Antibody Fv variants against a DUF934 domain-containing protein

Target, a DUF934 domain-containing protein from Azonexaceae (possibly one domain of it): MEPPMKRIIKNGTVVDDGWQILTASDFKPGLLAGKARRIILPLQSYLKHADAISNSVASVGALLEPDDDPASLLPHLGRLPLIAVNFPSFVDGRGYSIGRLLRSRYAFTGELRAVGDILRDQLYFLGRCGFNAFALREDQDPDAALGAFADYAWQPDTSGPFKAESSRRDG

Starting Fv: VH: EVQLVESGGGLVQPGGSLRLSCSASGFTFSDYFMHWVRQVPGKGLVWISFTYPDGSRTAYADSVRGRFIISRDNAKNTLYLEMNNLRGEDTAVYYCARLIPSIADWGQGTLVTVSS VL: DIQLTQSPDSLAVSLGERATINCKSSQSLVKSFTGKNGLNWYQQRPGQPPRLLIHWASTRDSGVPDRFSGSGFGTDFTLTITSLQAEDVAIYYCQQTYSKRLTFGQGTKLEIK

Predicted complex (target, then binder):
């Protein structure tokens, strides 16, 4: 039995998450026939099935690990609706650099999602790196985490946390 | 080869101040949280502080909060620990470290002795 | 803070024999996204900095001999050293990576009998 839909923070609001992260072994090509499917594949699985994905009706994102080379996604950025970056530990900072690279250097315009060991304390810094979606660690309440930022004006309908961030003077 | 080299340790009187430095090479310094961990001679390891990859946020053990200041200069690949109002219980070897679950790099340590 | 309690505080084991060191956490170290445990083991030989042996409770770090193994889940963890060798004389520490404020076990001193 699968758990209920996870709630995440996206563009400054708490939303129900319709995306499912699959392992390489859980993915079957037949899943691409589902027109309402939203799946996230590990980088190597995404690359392995890229042609089938481009010919399918499914929405398919890619998951990057800290050791993955985000340049591998360059040929696919125009079609990727979502890139997730895994943070295996709160203190693993490699994902921040991946996010900055994707958003600034590669100009990725889709959803850039932080997953894994994501604590409320990181949301400000993740936003500055270009992340606009945040799947918090299970012991973190997304409503409470978002409420901690409610003292400042977010502008969730125009851009990610960068815009709200740049208009603040909080030290 | 990853290298972390601490410097700035020495003998200081109670109430005094000292600044430790840690020179890093062999990895992209600005990608990682950096930590200070200390060890009283003959005793166990105690975490002191970390700083975010860009230096914008820090955390401290309660025993040093308000007295120690961690900082970094990413252009120089250098981590710092400014230690103020030093006490006898601060006598320890201070290690600079890069600590994530799958990677742990430590310097050789620098001894700080607080004695009158 | 998460408390890590090691047992025993010290042990003496004959060359070629097995040493077992336990680490108990005051709370679960399971990270829900991966199901992995945020628990590392370090070796510290006299006069040297710590060396990472095991990460994620059971994964040997690169270059660590296969006589070292880690096991456990949740709150209870074990470091096992088989076929003990003279260079294994050291203090062993467990360390949690679950909380922002990292903590270490108090250490276990391993000597040759």
């Amino acid at each position: 039995m699968e758990p209920p839909m996870k709630r995440i923070i996206k563009n400054g609001t708490v939303v129900d998450d319709g995306w499912q992260i699959l392992t390489a072994s859980d993915f079957k090509p037949g899943l691409l026939a589902g027109k309402a499917r939203r799946i996230i594949l590990p980088l190597q699985s995404y690359l392995k099935h890229a042609d089938a994905i481009s010919n399918s009706v499914a929405s398919v994102g890619a998951l990057l690990e800290p050791d993955d080379d985000p340049a591998s996604l360059l040929p696919h950025l125009g079609r990727l609706p979502l890139i997730a970056v895994n943070f295996p530990s709160f203190v693993d900072g490699r994902g921040y650099s991946i996010g900055r690279l994707l958003r600034s250097r590669y100009a990725f315009t889709g959803e850039l999602r932080a997953v894994g060991d994501i604590l409320r304390d990181q949301l400000y810094f993740l936003g500055r790196c270009g992340f606009n979606a945040f799947a918090l660690r299970e012991d973190q309440d997304p409503d409470a985490a978002l409420g901690a930022f409610a003292d400042y004006a977010w502008q969730p309908d125009t851009s990610g946390p960068f815009k709200a961030e740049s208009s603040r003077r909080d030290g | 080869e990853v290298q972390l080299v601490e410097s700035g340790g020495g003998l200081v009187q109670p109430g005094g101040s000292l600044r430790l430095s840690c020179s890093a090479s062999g990895f992209t310094f600005s990608d990682y949280f950096m930590h200070w961990v200390r060890q009283v001679p003959g005793k166990g390891l105690v975490w002191i502080s970390f700083t975010y990859p860009d230096g914008s946020r820090t955390a401290y053990a309660d025993s040093v909060r308000g007295r120690f200041i961690i900082s970094r200069d990413n252009a120089k690949n250098t981590l710092y620990l400014e230690m103020n109002n030093l006490r006898g219980e601060d006598t320890a070897v201070y290690y600079c470290a890069r600590l994530i679950p799958s990677i742990a790099d430590w310097g050789q340590g620098t001894l700080v002795t607080v004695s009158s | 803070d998460i408390q890590l309690t090691q047992s025993p505080d010290s042990l003496a084991v004959s060359l070629g024999e097995r040493a077992t060191i336990n680490c108990k956490s005051s709370q679960s170290l399971v990270k829900s996204f991966t199901g992995k445990n945020g628990l590392n083991w370090y070796q510290q030989r006299p006069g040297q900095p710590p060396r990472l042996l095991i990460h994620w409770a059971s994964t040997r770090d690169s270059g660590v001999p296969d006589r070292f193994s880690g096991s456990g889940f949740g709150t209870d963890f074990t470091l096992t050293i088989t076929s003990l060798q003279a260079e294994d004389v050291a203090i062993y520490y467990c360390q949690q990576t679950y909380s922002k404020r990292l903590t270490f076990g108090q250490g276990t001193k391993l000597e040759i009998k």

Binder residues are marked HC (heavy chain) or LC (light chain), and unmarked residues belong to the target. Numbering runs sequentially along each chain and follows no antibody scheme. None of these antibodies was made or assayed, so all structures and binding effects are predictions.

The site centered on the target loop from Pro88 to Asp92 and the helix after it. In the starting model, HC Phe33, HC Phe50 and HC Ile100 gathered around the hydrophobic pair Phe90 and Val91, while HC Asp31 hydrogen-bonded to Ser97 and the Arg94 backbone. HC Tyr52 and HC Asp54 lay against Phe125, and the light chain faced a charged flank that included Asp117, Asp121, Arg137 and Glu138. Each variant was built on and compared with the reference, meaning the best design up to that point.

Variant 1 carried HC Tyr32Phe, HC Phe33Arg and HC Tyr52Phe, and was predicted to bind far more weakly than the starting Fv. The tyrosines had rested on Arg94 and Phe125 respectively, and HC Phe33 on Phe90, Val91, Gly93 and Tyr96. The variant could not be placed reliably on the target. Putting a charge into that largely nonpolar patch was a plausible cause, though it was not tried alone.

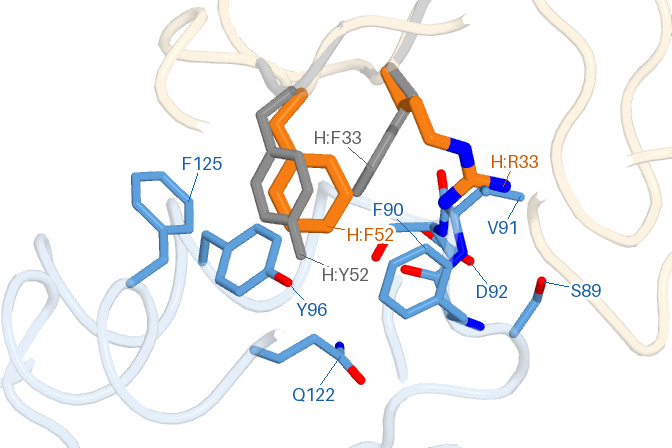
HC Phe33Arg and HC Tyr52Phe are overlaid on the reference pose near Phe90, Val91, Tyr96 and Phe125, with old side chains in gray, new ones in orange and target residues in blue. Here and below, any dashes link polar atoms that lie close in one sampled model; the text follows the consensus of the predictions, so the two can differ.

Variant 2, with HC Ser102Thr, LC Ser32Arg and LC Tyr98Glu, was also predicted to bind much more weakly. HC Thr102 gained a hydrogen bond to Arg94, but LC Arg32 gave up the serine's packing on Glu138. LC Glu98 formed a salt bridge with Arg137 in place of the tyrosine's packing and backbone hydrogen bond. As the pose shifted, LC Lys31 lost its hydrogen bond to the Pro88 backbone and approached the like-charged Arg137. The new polar contacts apparently could not offset these costs.

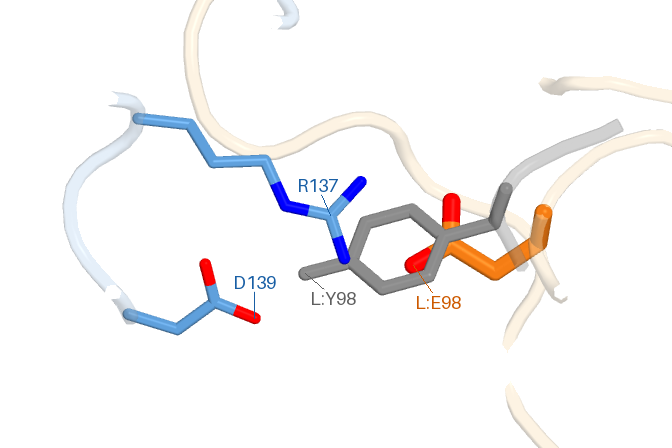
LC Tyr98Glu is shown with Arg137 and Asp139.

Variant 3 combined HC Phe33Leu, HC Tyr52Gln and LC Phe33Gln, and its predicted binding was far weaker. It removed aromatic rings from the Phe90 and Val91 patch, from Phe125, and from the surface formed by Ile21, Asn86, Val115 and Gly116. No trustworthy pose emerged, so lost hydrophobic packing was only a likely explanation.

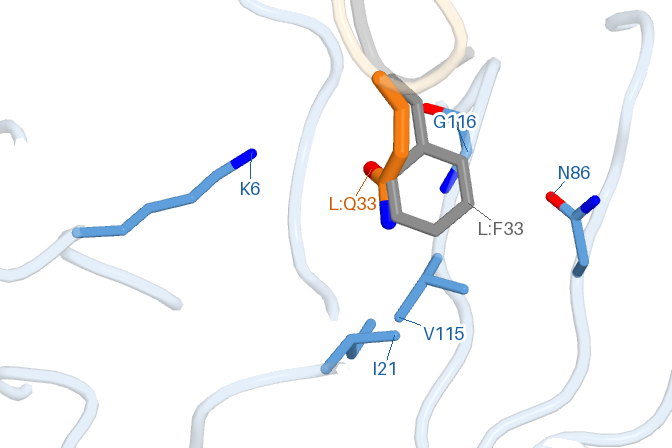
LC Phe33Gln is superimposed on the reference pose beside Ile21, Asn86, Val115 and Gly116.

With HC Tyr32Asn, HC Phe33Glu and HC Arg57Leu, variant 4 was predicted to bind far more weakly. The two rings had covered Arg94 and the central hydrophobic patch, whereas HC Arg57 had only grazed Asp121 and Tyr124. The new contacts could not be modelled with confidence. Taken with variant 1, the result suggested that neither charge suited HC position 33.

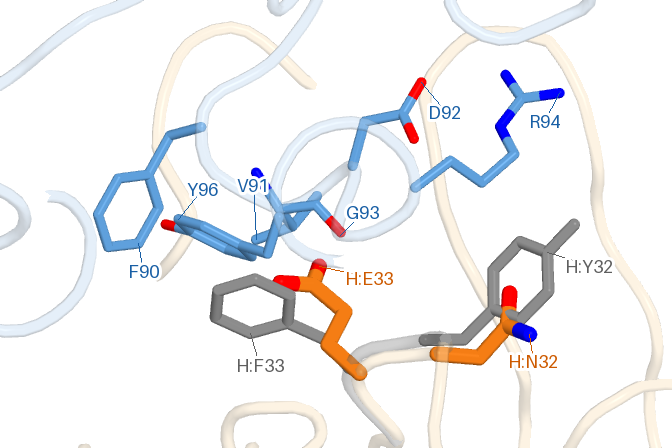
HC Phe33Glu and HC Tyr32Asn are laid over the reference pose near Phe90, Val91, Arg94 and Tyr96.

Variant 5 introduced HC Asp31Asn, HC Asp54Thr and HC Arg57Lys, and was predicted to bind much more weakly. HC Asp31 had hydrogen-bonded to the helix, and HC Asp54 had formed a salt bridge with Arg128, while the HC Arg57 contact was marginal. The variant's placement was uncertain, but removing acidic groups from beside an arginine-bearing surface may have cost electrostatic attraction.

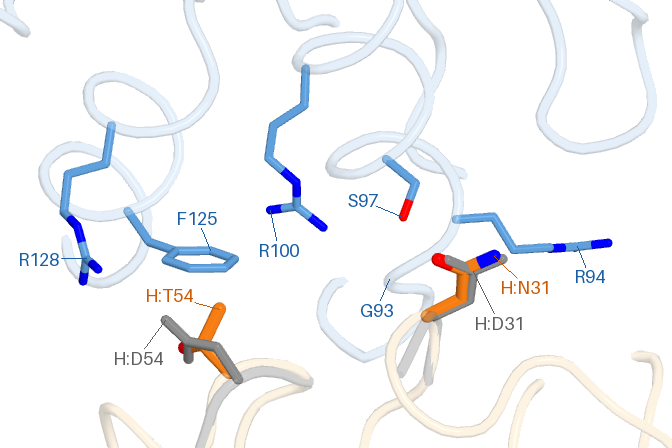
HC Asp31Asn and HC Asp54Thr appear on the reference pose with Arg94, Ser97, Arg100, Phe125 and Arg128.

In variant 6, HC Ile103Leu, LC Ser32Tyr and LC Tyr98Leu gave an Fv predicted to bind far more weakly. HC Ile103 had only brushed Arg94, but LC Ser32 had sat against Glu138 and LC Tyr98 against Arg137. There was no dependable pose to inspect. As in variant 2, a small serine had been enlarged and a ring taken away from an arginine, and either might have been costly.

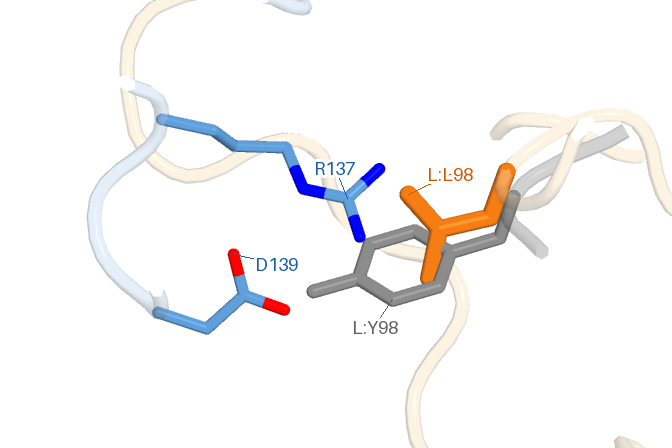
LC Tyr98Leu is set onto the reference pose next to Arg137 and Asp139.

Variant 7 carried HC His35Thr, HC Tyr52Ile and HC Ser102Ala, and was predicted to bind about as tightly as the reference. HC Ile52 still packed against Phe125, which suggested that a ring was not essential there. The other two positions lost faint contacts with Val91 and Arg94. In a shifted pose, HC Ile100 left Val91 and Asp92, but HC Leu99 and HC Phe33 picked them up, perhaps in compensation. The starting Fv remained the reference.

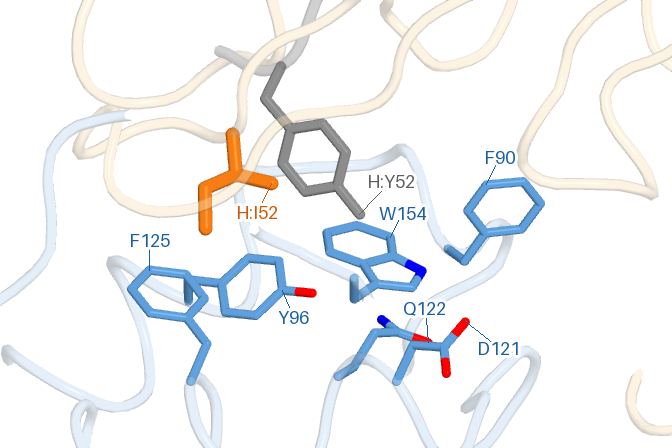
HC Tyr52Ile is shown among Phe90, Tyr96, Gln122 and Phe125.

Variant 8 paired HC Arg57Gly with LC Lys31Tyr and was predicted to bind more tightly. The glycine dropped the arginine's glancing contacts. LC Tyr31 kept the lysine's packing on Asp117 without its salt bridge or its hydrogen bond to Pro88. The pose moved, bringing HC Tyr52 onto Gln122 and taking LC Phe33 off Asn86. Replacing long, flexible, charged side chains may have lowered the cost of ordering and desolvating the interface, though neither mutation could be credited alone. Both were carried forward in the new reference.

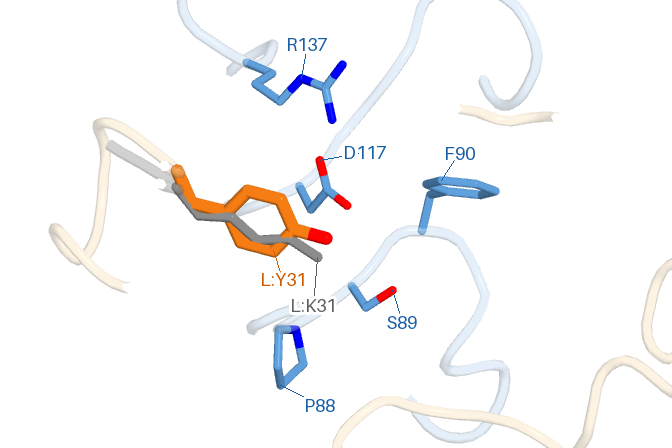
LC Lys31Tyr is shown with Pro88, Phe90, Asp117 and Arg137.

Variant 9, made of HC Ile100Ala, LC Phe33Leu and the reversion LC Tyr31Lys, was predicted to bind far more weakly than this reference. HC Ile100 had covered Val91 and Asp92, LC Phe33 had lain on Gly116, and LC Tyr31 on Asp117. The variant found no well-defined position. Alanine may have been too short to cover the central loop, but the light chain mutations could also have contributed.

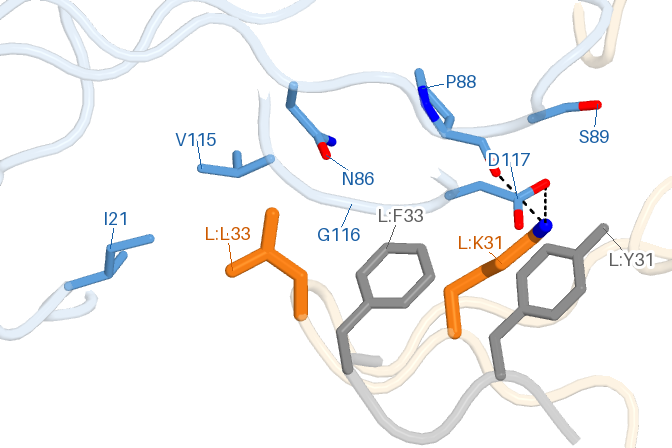
LC Phe33Leu and LC Tyr31Lys are drawn near Asn86, Pro88, Gly116 and Asp117.

HC Phe50Leu, HC Tyr52Thr and HC Pro53Leu made up variant 10, which was predicted to bind more weakly. HC Leu50 lost the ring's hold on Phe90 and Val91, and HC Thr52 no longer packed against Gln122 or Phe125. HC Leu53 added Gly93 to the proline's contacts, while HC Phe33 came off Gly93 and Tyr96. New backbone hydrogen bonds to Val91 and Gly93 seemingly did not repay the lost packing.

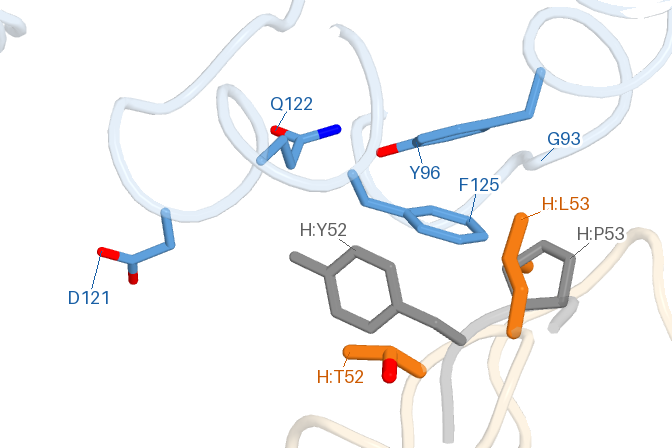
HC Pro53Leu and HC Tyr52Thr are shown with Gly93, Tyr96, Gln122 and Phe125.

Variant 11 carried HC Tyr32Phe and LC Thr97Leu, and predicted binding was essentially unchanged. HC Phe32 lay on Arg94 as the tyrosine had, so the hydroxyl appeared dispensable. LC Leu97 kept light contact with Ser89 and Phe90 and just reached Val91. HC Phe33 gained packing on Asp92 and HC Tyr52 on Tyr96, but the pair of mutations was not kept.

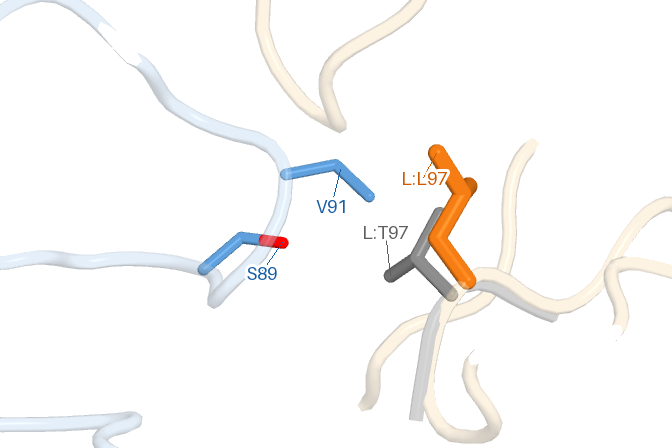
LC Thr97Leu is shown beside Ser89 and Val91.

Variant 12 joined HC Tyr32Phe to HC Thr58Ala and was predicted to bind about as well as the reference. The ring again stayed on Arg94, and HC Phe33 again reached Asp92. Neither threonine nor alanine at HC position 58 made lasting contact with the target.

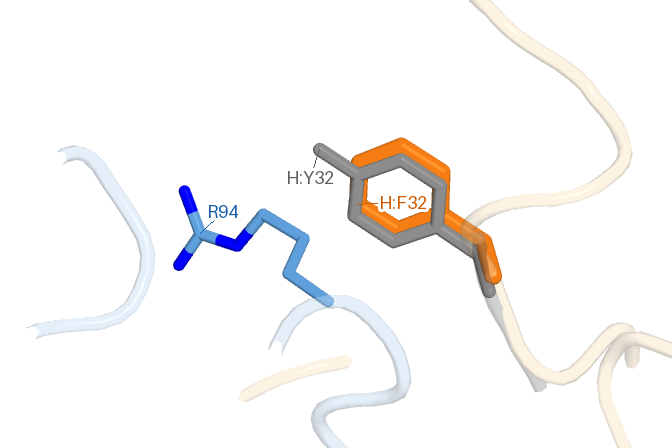
HC Tyr32Phe is shown with Arg94.

For variant 13, with HC Ser30Asn, HC Leu99Met and LC Phe33Val, predicted binding stayed about level. The heavy chain positions skimmed Ser97 and Val91 both before and after. LC Val33 lost the ring's packing on Gly116, suggesting that this contact mattered little in this background. Variant 8 remained the reference.

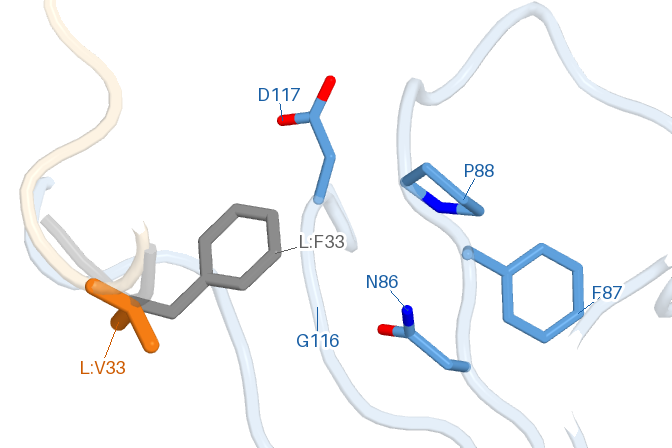
LC Phe33Val is drawn with Asn86, Pro88, Gly116 and Asp117.

Variant 14 combined HC Tyr32Phe, HC Thr58Ala and LC Thr97Leu, and was predicted to bind more tightly. HC Phe32 stayed on Arg94, HC Ala58 remained off the target, and LC Leu97 added a light touch on Val91. HC Phe33 gained packing on Asp92, HC Tyr52 on Tyr96 and HC Pro53 on Gly93, while HC Pro53 and HC Asp54 left Phe125. Comparison with variants 11 and 12 implied that HC Thr58Ala and LC Thr97Leu were needed together, although the contacts did not show why. All three mutations were kept.

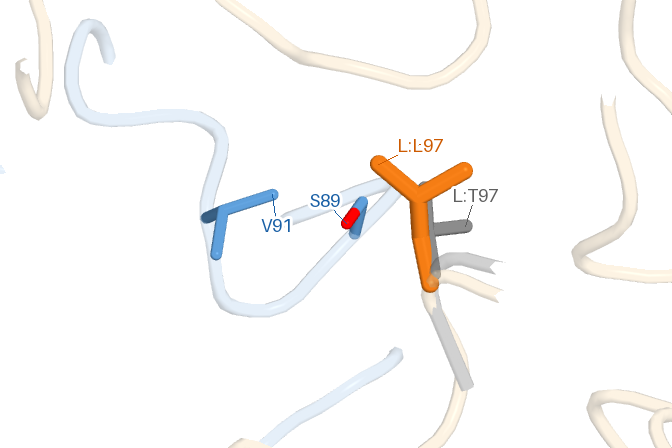
LC Thr97Leu is shown in variant 14 with Ser89 and Val91.

Variant 14 was the best design overall, with a confidently modelled interface, and was predicted to bind far more tightly than the starting Fv. It carried HC Tyr32Phe, HC Arg57Gly, HC Thr58Ala, LC Lys31Tyr and LC Thr97Leu.

Final Fv: VH: EVQLVESGGGLVQPGGSLRLSCSASGFTFSDFFMHWVRQVPGKGLVWISFTYPDGSGAAYADSVRGRFIISRDNAKNTLYLEMNNLRGEDTAVYYCARLIPSIADWGQGTLVTVSS VL: DIQLTQSPDSLAVSLGERATINCKSSQSLVYSFTGKNGLNWYQQRPGQPPRLLIHWASTRDSGVPDRFSGSGFGTDFTLTITSLQAEDVAIYYCQQLYSKRLTFGQGTKLEIK

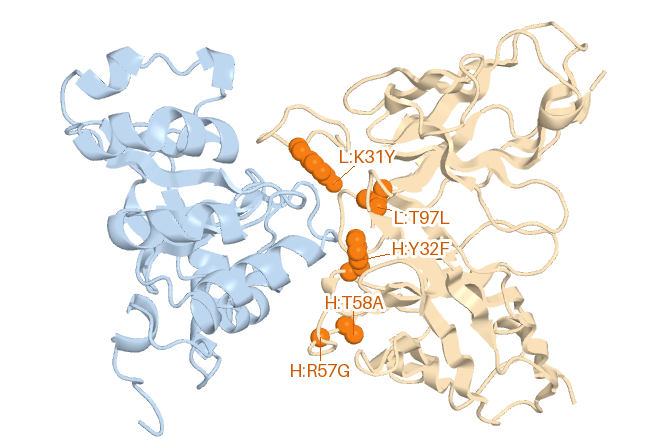
The whole final complex is shown with the target in pale blue, the binder in pale orange and the side chains that differ from the start as orange spheres.

The predictions favored a hydrophobic cover over the target from Phe90 to Tyr96, with aromatic rings at HC positions 33 and 50 and isoleucine at HC 100. Around it, they favored aspartate at HC 31 for Ser97, a ring at HC 32 for Arg94, and a sizeable hydrophobic side chain at HC 52 for Phe125. On the charged flank, the preferred design had LC Tyr31 packing on and hydrogen-bonding to Asp117, a small LC Ser32 by Glu138, LC Tyr98 on Arg137, and LC Lys100 paired with Asp121. Small residues at HC 57 and 58 and leucine at LC 97 were favored as parts of combinations. Because mutations always came in groups, the changes to avoid were inferred: a charge at HC 33, smaller side chains over the central loop, removal of the HC 31 and 54 acids together, and a bulky LC 32 combined with loss of the LC 98 ring.